# Side-chain preferences of a nanobody against a *Reyranella soli* TnpC homeodomain protein

The nanobody covers a surface formed by two helical stretches and the loop between them, where exposed hydrophobic side chains lie among acidic and basic ones. This surface belongs to the transposase TnpC homeodomain domain-containing protein of *Reyranella soli*. All structures and outcomes described here are computational predictions, untested by experiment.

Target sequence: MPSDLSAQRVELDCRRAELHCRSKALKAPRRDATEAQERAFVAELDRLEVASDELEQEISDLKTRAGQPLA

Starting nanobody: QVQLQESGGGLVQPGGSLRLSCSASGSKFTFRYAGWYRQALGKQRELVANIWFRDYINYIDSVKGRFTISRDNAKNMVYLQMNSLKPEDTAVYFCNAVFPSSSPPRPLRLYWGQGTQVTVSS

Co-folded model of the target and the binder:
């Protein structure tokens, strides 16, 4: 159904915007931060990177379906 | 152990330009994240710009249009081109970065440089 691809595209665009907002909010801890605070920063960066990789894979898959090359 | 070293700081007149460099020691690295931060005398360190491995780039409002962050993974370098400098940009500038924790294995941590002084004064 044509609306299924459109709805999927809207969902992926929303998720991309959310990841971008999270990247804008990403701040290194202060100079006097504890080791735990530094680990938390790196863990959040790692989560954003994983989420970004997953999202880009879904976008790539959607483009393949939208282009629908004959198998 | 990875070490970061900033260079390119100095004294410049208002309206001038400087290009800061952040060099990572060792063999070829991919910068998963890199950021430039600054700390003026008597103030807290603040973000200036950062860049993701997917080239999402963020700037604070006071530097948008004047500063440009970029990365050259082949040279193990991150740059901050600083144009139209103002006295309020005077600070010690620090870079930081996160690198892959595999190939070769290394601790997953945030690495900081030691800083380079930028002074904008007539």
């Amino acid at each position: 159904m044509p609306s299924d691809l459109s709805a999927q595209r809207v969902e992926l665009d929303c998720r991309r915007a959310e990841l971008h907002c999270r990247s804008k909010a990403l701040k290194a801890p202060r100079r006097d931060a504890t080791e735990a605070q530094e680990r938390a920063f790196v863990a959040e960066l790692d989560r954003l990177e994983v989420a970004s990789d997953e999202l880009e894979q879904e976008i790539s898959d959607l483009k393949t379906r939208a282009g629908q090359p004959l198998a | 152990q990875v070490q970061l070293q900033e260079s390119g700081g100095g004294l410049v007149q208002p309206g001038g330009s400087l290009r800061l460099s952040c060099s990572a020691s060792g063999s070829k690295f991919t910068f998963r994240y890199a950021g430039w931060y600054r700390q003026a005398l008597g103030k807290q360190r603040e973000l200036v710009a950062n860049i993701w491995f997917r080239d999402y780039i963020n700037y604070i409002d006071s530097v948008k249009g004047r500063f440009t962050i970029s990365r050259d993974n082949a040279k193990n370098m991150v740059y901050l081109q600083m144009n139209s400098l103002k006295p309020e940009d005077t600070a010690v500038y620090f870079c930081n970065a996160v690198f892959p924790s595999s190939s070769p294995p290394r601790p997953l941590r945030l690495y900081w440089g030691q800083g380079t002084q930028v002074t904008v004064s007539s």

Each chain is numbered sequentially, without an antibody numbering scheme. In the starting model, binder Y33 lies against target F41 and L45, while binder R32 and R54 pair with acidic residues on the same helix. CDR3 also meets this helix, and framework residues reach the loop. Every mutation below is made in the binder, on the best design so far.

## 1. W52->F

Predicted binding to the target, given W52->F in CDR2, rises. The tryptophan rests against target S23 and L48; phenylalanine keeps these neighbours and also reaches L26 and L45, while binder Y56 gains a hydrogen bond to target S52. The smaller ring seems to settle more easily into this largely hydrophobic patch. The mutation is carried forward.

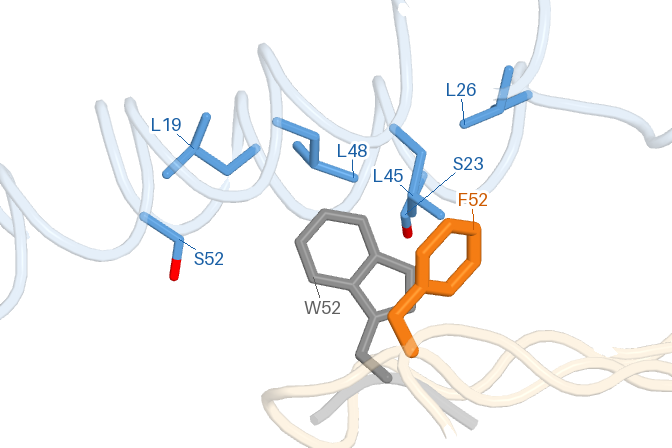
W52->F with target L19, S23, L26, L45, L48 and S52, showing the old side chain in gray, the new one in orange and target residues in blue. Here and below, any dashes link polar atoms that lie close in one sampled model; the text counts only contacts that most of the models share.

## 2. I57->T

Versus the best design so far, I57->T in CDR2 is predicted to bind worse. The backbone of I57 hydrogen-bonds to target H20, whereas threonine only grazes target K24, and binder Y56 loses contact with target L19 and S23. Since the lost bond involves the backbone, the side chain probably acts indirectly, by positioning the binder's loop.

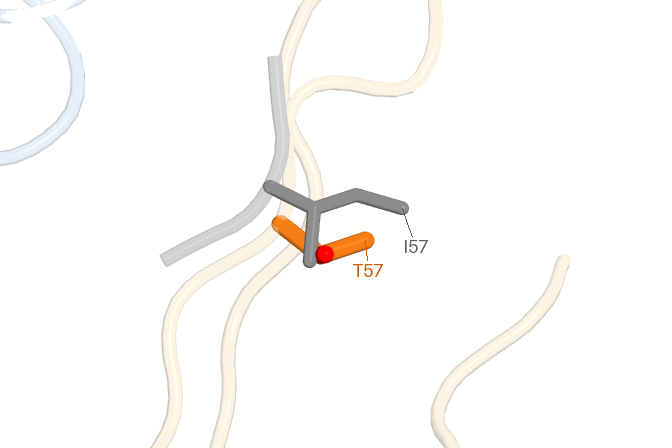
I57->T, with no target residue near enough to be drawn.

## 3. N58->D

Grafting N58->D onto the best design so far leaves its modelled grip about unchanged. This CDR2 asparagine hydrogen-bonds to target H20 and S23 and leans on K24. Aspartate instead forms a salt bridge with target K27, and the binder shifts, bringing its Y37 into a hydrogen bond with the backbone of target P29. Gains and losses appear to cancel, and N58 is retained.

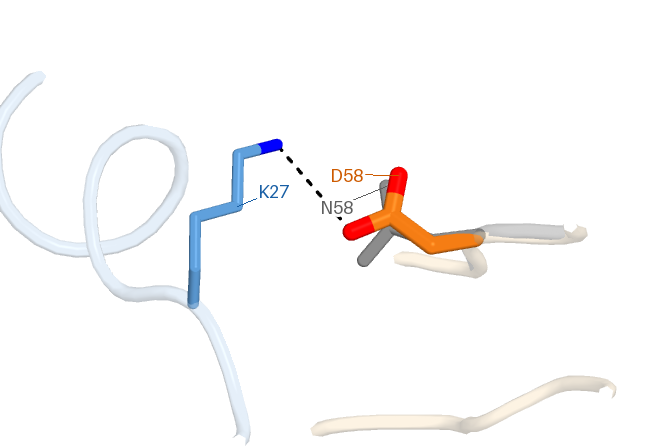
N58->D with target K27, the old binder superimposed on the new pose.

## 4. Y33->H

In the modelled complex, Y33->H in CDR1 is a strongly affinity-reducing change. Histidine still meets target F41 and L45, as tyrosine does, so the local contacts alone do not explain the size of the drop. A smaller, more polar ring may cover these hydrophobic residues less well. Losses elsewhere include the salt bridge from binder R32 to target D46.

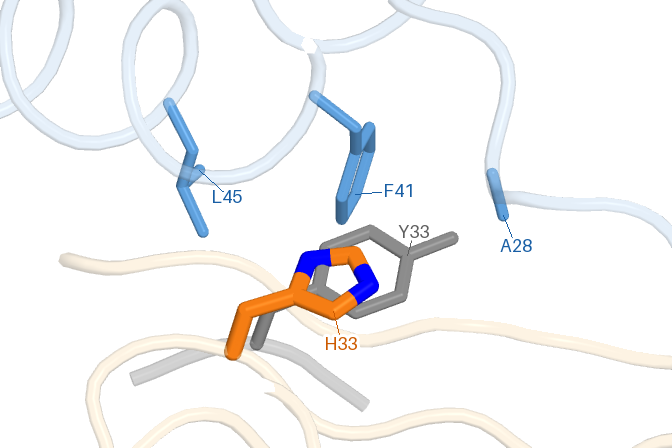
Y33->H with target A28, F41 and L45.

## 5. I57->W

With the best design so far as the baseline, I57->W lowers predicted affinity. The backbone hydrogen bond to target H20 disappears, and tryptophan finds no lasting contact in return. Binder N58 also loses its bond to that histidine. As with threonine, the likely cost is a disturbed loop, here caused by a much bulkier side chain.

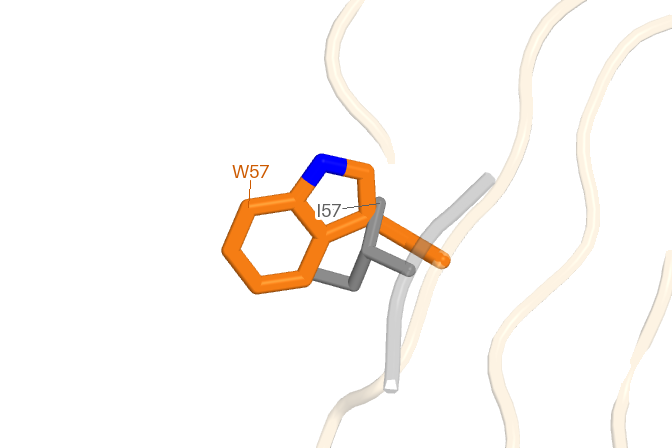
I57->W, with no target residue close enough to appear.

## 6. N58->R

Given N58->R, computed binding to the target drops. Arginine stays against target K24 but exchanges the hydrogen bonds to H20 and S23 for bonds to the backbone of K24 and L26. Binder I57 also lets go of target H20. Both replacements at position 58 give up asparagine's hydrogen bonds, but only aspartate, in its shifted pose, seems to recover their value.

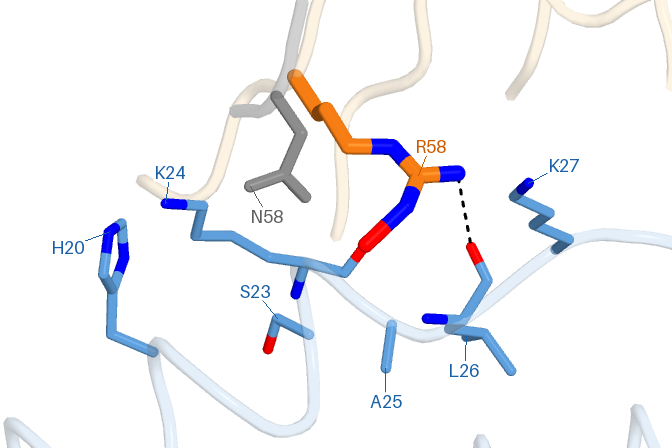
N58->R with target H20, S23, K24, A25, L26 and K27.

## 7. R54->N

Compared with the best design so far, R54->N in CDR2 is expected to bind worse. Arginine forms a salt bridge with target D53, hydrogen-bonds to S52 and lies along S52 and E56. The shorter, neutral asparagine merely brushes target S23, and binder Y56 loses its hydrogen bond to target S52. The candidate apparently surrenders a polar anchor without finding another.

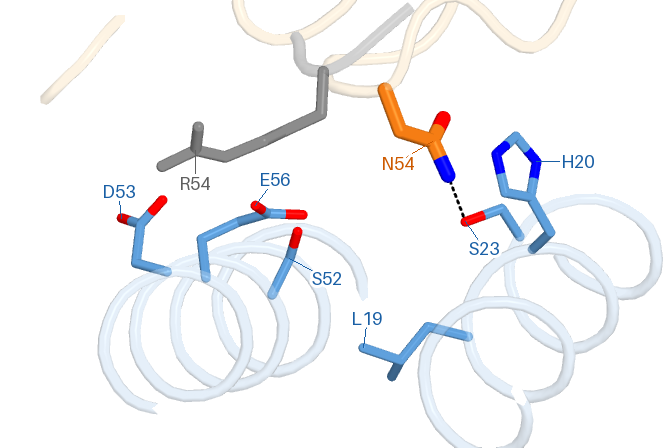
R54->N with target L19, H20, S23, S52, D53 and E56.

## 8. R54->L

Introducing R54->L into the best design so far loosens its predicted grip. Leucine remains against target S52, but a hydrocarbon side chain can supply neither arginine's hydrogen bond to that residue nor its salt bridge with D53. Neighbouring binder F53 also withdraws from target L48 and S52. Nonpolar contact alone seems a poor substitute here.

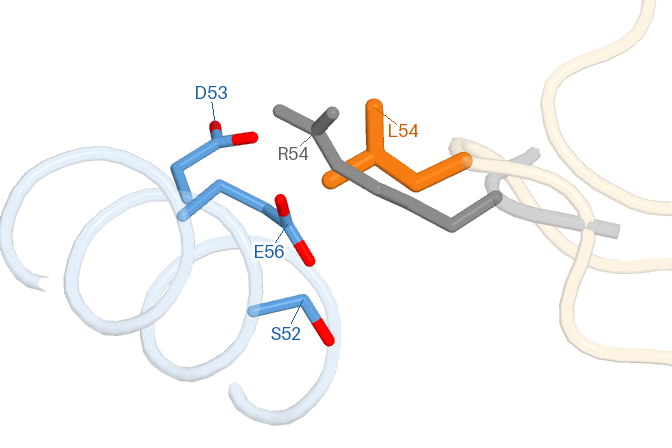
R54->L with target S52, D53 and E56.

## 9. R32->L

For the binder in complex with the target, R32->L in CDR1 is predicted to reduce affinity. Arginine lies against target L45 and forms salt bridges with D46 and E49, a good match for a helix that is both hydrophobic and acidic. Leucine touches only E49 and cannot complement its charge, which plausibly accounts for the decline.

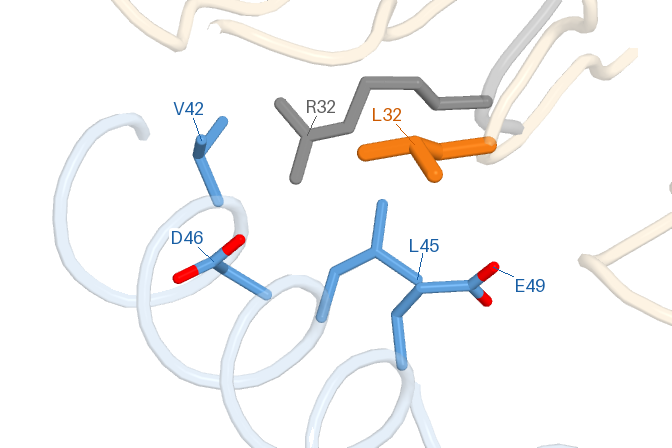
R32->L with target V42, L45, D46 and E49.

## 10. R54->D

Taking the best design so far as the baseline, R54->D raises predicted affinity. Aspartate gives up arginine's contacts with target S52, D53 and E56 and hydrogen-bonds to H20 on the other helix. Binder F53 gains contact with target L45, and binder Y56 with target K24, although binder R32 loses target D46 and binder F52 loses target L26 and L48.

Unlike asparagine and leucine, aspartate secures a new polar partner, which may explain the difference. Its negative charge could also steer it away from the acidic residues and toward the histidine. The mutation is carried forward alongside W52->F.

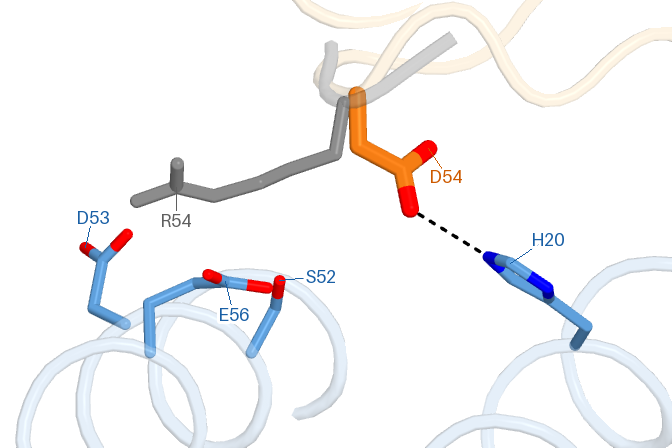
R54->D with target H20, S52, D53 and E56.

## 11. Y33->V

Predicted binding, given Y33->V, drops sharply. Tyrosine now spans target A28, F41 and L45, linking the loop to the helix. With valine the binder cannot be placed reliably, so there are no new contacts to interpret. Together with the histidine candidate, this suggests that the site needs the reach and broad face of a large aromatic side chain.

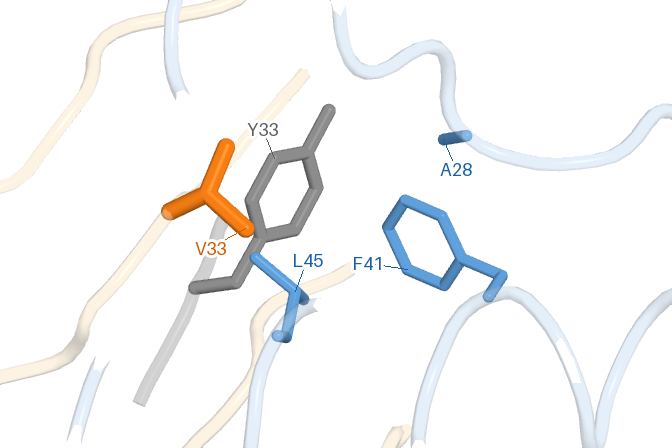
Y33->V with target A28, F41 and L45.

## 12. F52->L

Against the best design so far, F52->L is predicted to bind far worse. Phenylalanine sits against target S23 and L45; leucine keeps S23 but trades L45 for L26, and binder D54 loses its hydrogen bond to target H20. Given that tryptophan is also less favored, the position seems to need a flat ring of moderate size, beyond simple hydrophobicity.

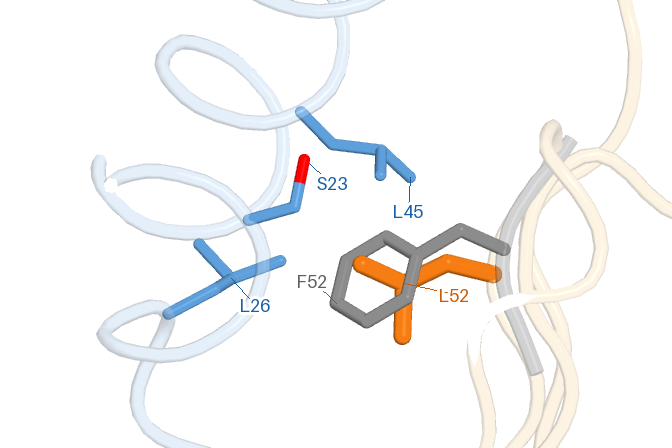
F52->L with target S23, L26 and L45.

## 13. L108->A

Grafting L108->A onto the best design so far improves its modelled grip. This CDR3 leucine presses against target V42 and D46, whereas alanine only skims E38 and V42. Meanwhile binder R32 regains its salt bridge with target D46 and its contact with L45. Leucine may crowd the acidic residue, so that trimming it makes room for a better-matched partner. The mutation joins W52->F and R54->D.

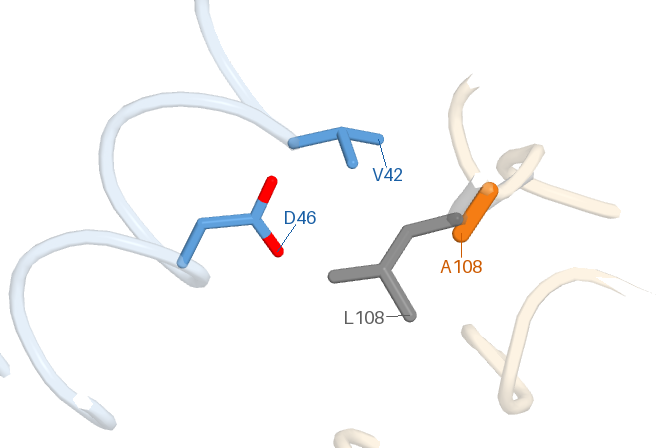
L108->A with target V42 and D46.

## 14. N96->Y

In the computed complex, N96->Y at the base of CDR3 is an affinity-reducing change. Asparagine scarcely reaches target A28; tyrosine rests against it, and binder Y37 gains a hydrogen bond to its backbone. However, binder L110 loses contact with target F41. The added bulk may improve contact with the loop at the expense of more valuable hydrophobic burial on the helix.

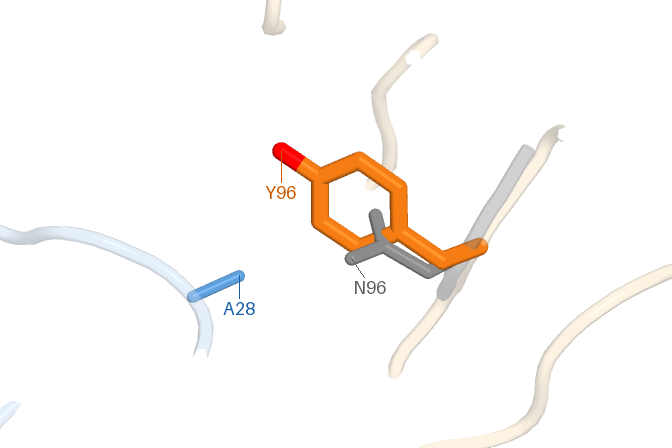
N96->Y with target A28.

## 15. A108->P

Relative to the best design so far, A108->P keeps predicted affinity near baseline. Proline meets target V42 more fully than alanine does, while binder R32 loses close packing with target E49 and binder Y37 parts from target A28. Like alanine, proline stays clear of target D46, consistent with a preference for compact residues here. A108 is retained.

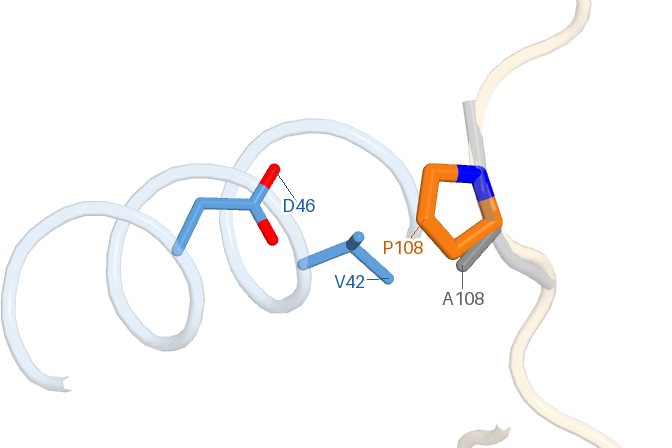
A108->P with target V42 and D46.

## 16. Y56->I

With Y56->I in CDR2, expected binding to the target falls steeply. Tyrosine covers target H20, S23 and K24, and isoleucine no longer reaches K24. Binder D54 also loses its hydrogen bond to target H20, as does framework W112 its contact with target R30. The ring may both cover this helix and help hold the histidine in place for the aspartate.

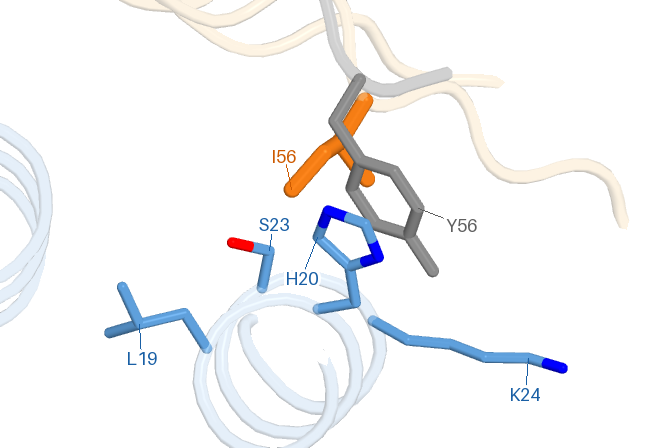
Y56->I with target L19, H20, S23 and K24.

## 17. I57->T

Versus the best design so far, which has acquired R54->D and L108->A since candidate 2, I57->T is predicted to bind about equally well. Neither isoleucine nor threonine holds a persistent target contact in this setting. Binder R45 and K64 approach the like charges of target R31 and K24, respectively, and binder Y37 leaves target A28, with little net effect.

The contrast with candidate 2 probably arises because position 57 no longer has a backbone bond to target H20 to lose. The effect of a mutation can thus depend on those that precede it. I57 is retained.

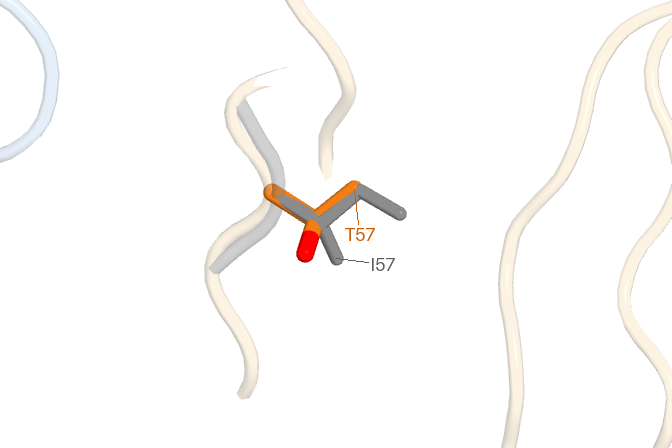
I57->T, with no target residue within drawing distance.

## The resulting design and the target's preferences

The best design overall is candidate 13, which combines W52->F, R54->D and L108->A. It is predicted to bind far better than the starting nanobody, although confidence in its modelled interface is only moderate.

Final nanobody: QVQLQESGGGLVQPGGSLRLSCSASGSKFTFRYAGWYRQALGKQRELVANIFFDDYINYIDSVKGRFTISRDNAKNMVYLQMNSLKPEDTAVYFCNAVFPSSSPPRPARLYWGQGTQVTVSS

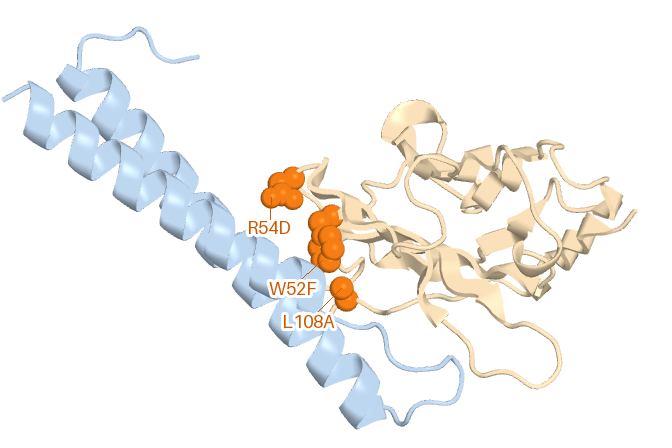
The whole final complex, with the target in pale blue, the binder in pale orange and the side chains that differ from the start as orange spheres.

The predictions favor a binder that covers target F41 and L45 with aromatic and aliphatic side chains. Binder Y33 and F52 are the preferred residues among those tried at their positions, and F53, V98 and L110 complete this cover in the model. On the other helix, the favored arrangement is binder Y56 lying across target H20, S23 and K24, with binder D54 hydrogen-bonded to the histidine.

Around this core, the predictions favor arginine at binder position 32 to meet target D46 and E49, and a compact residue, alanine or proline, at position 108. Asparagine and aspartate serve about equally at position 58, in the setting where they are compared. The final model also pairs binder R109 with target E38 and places framework Y37, W112 and G113 against the target's loop, though no mutation tests their contributions.

The changes most strongly disfavored replace the rings at binder positions 33, 52 and 56 with smaller side chains. The predictions also argue against leucine at 32 or 108, asparagine or leucine at 54, arginine at 58 and tyrosine at 96, and against altering I57 while its backbone is bonded to target H20.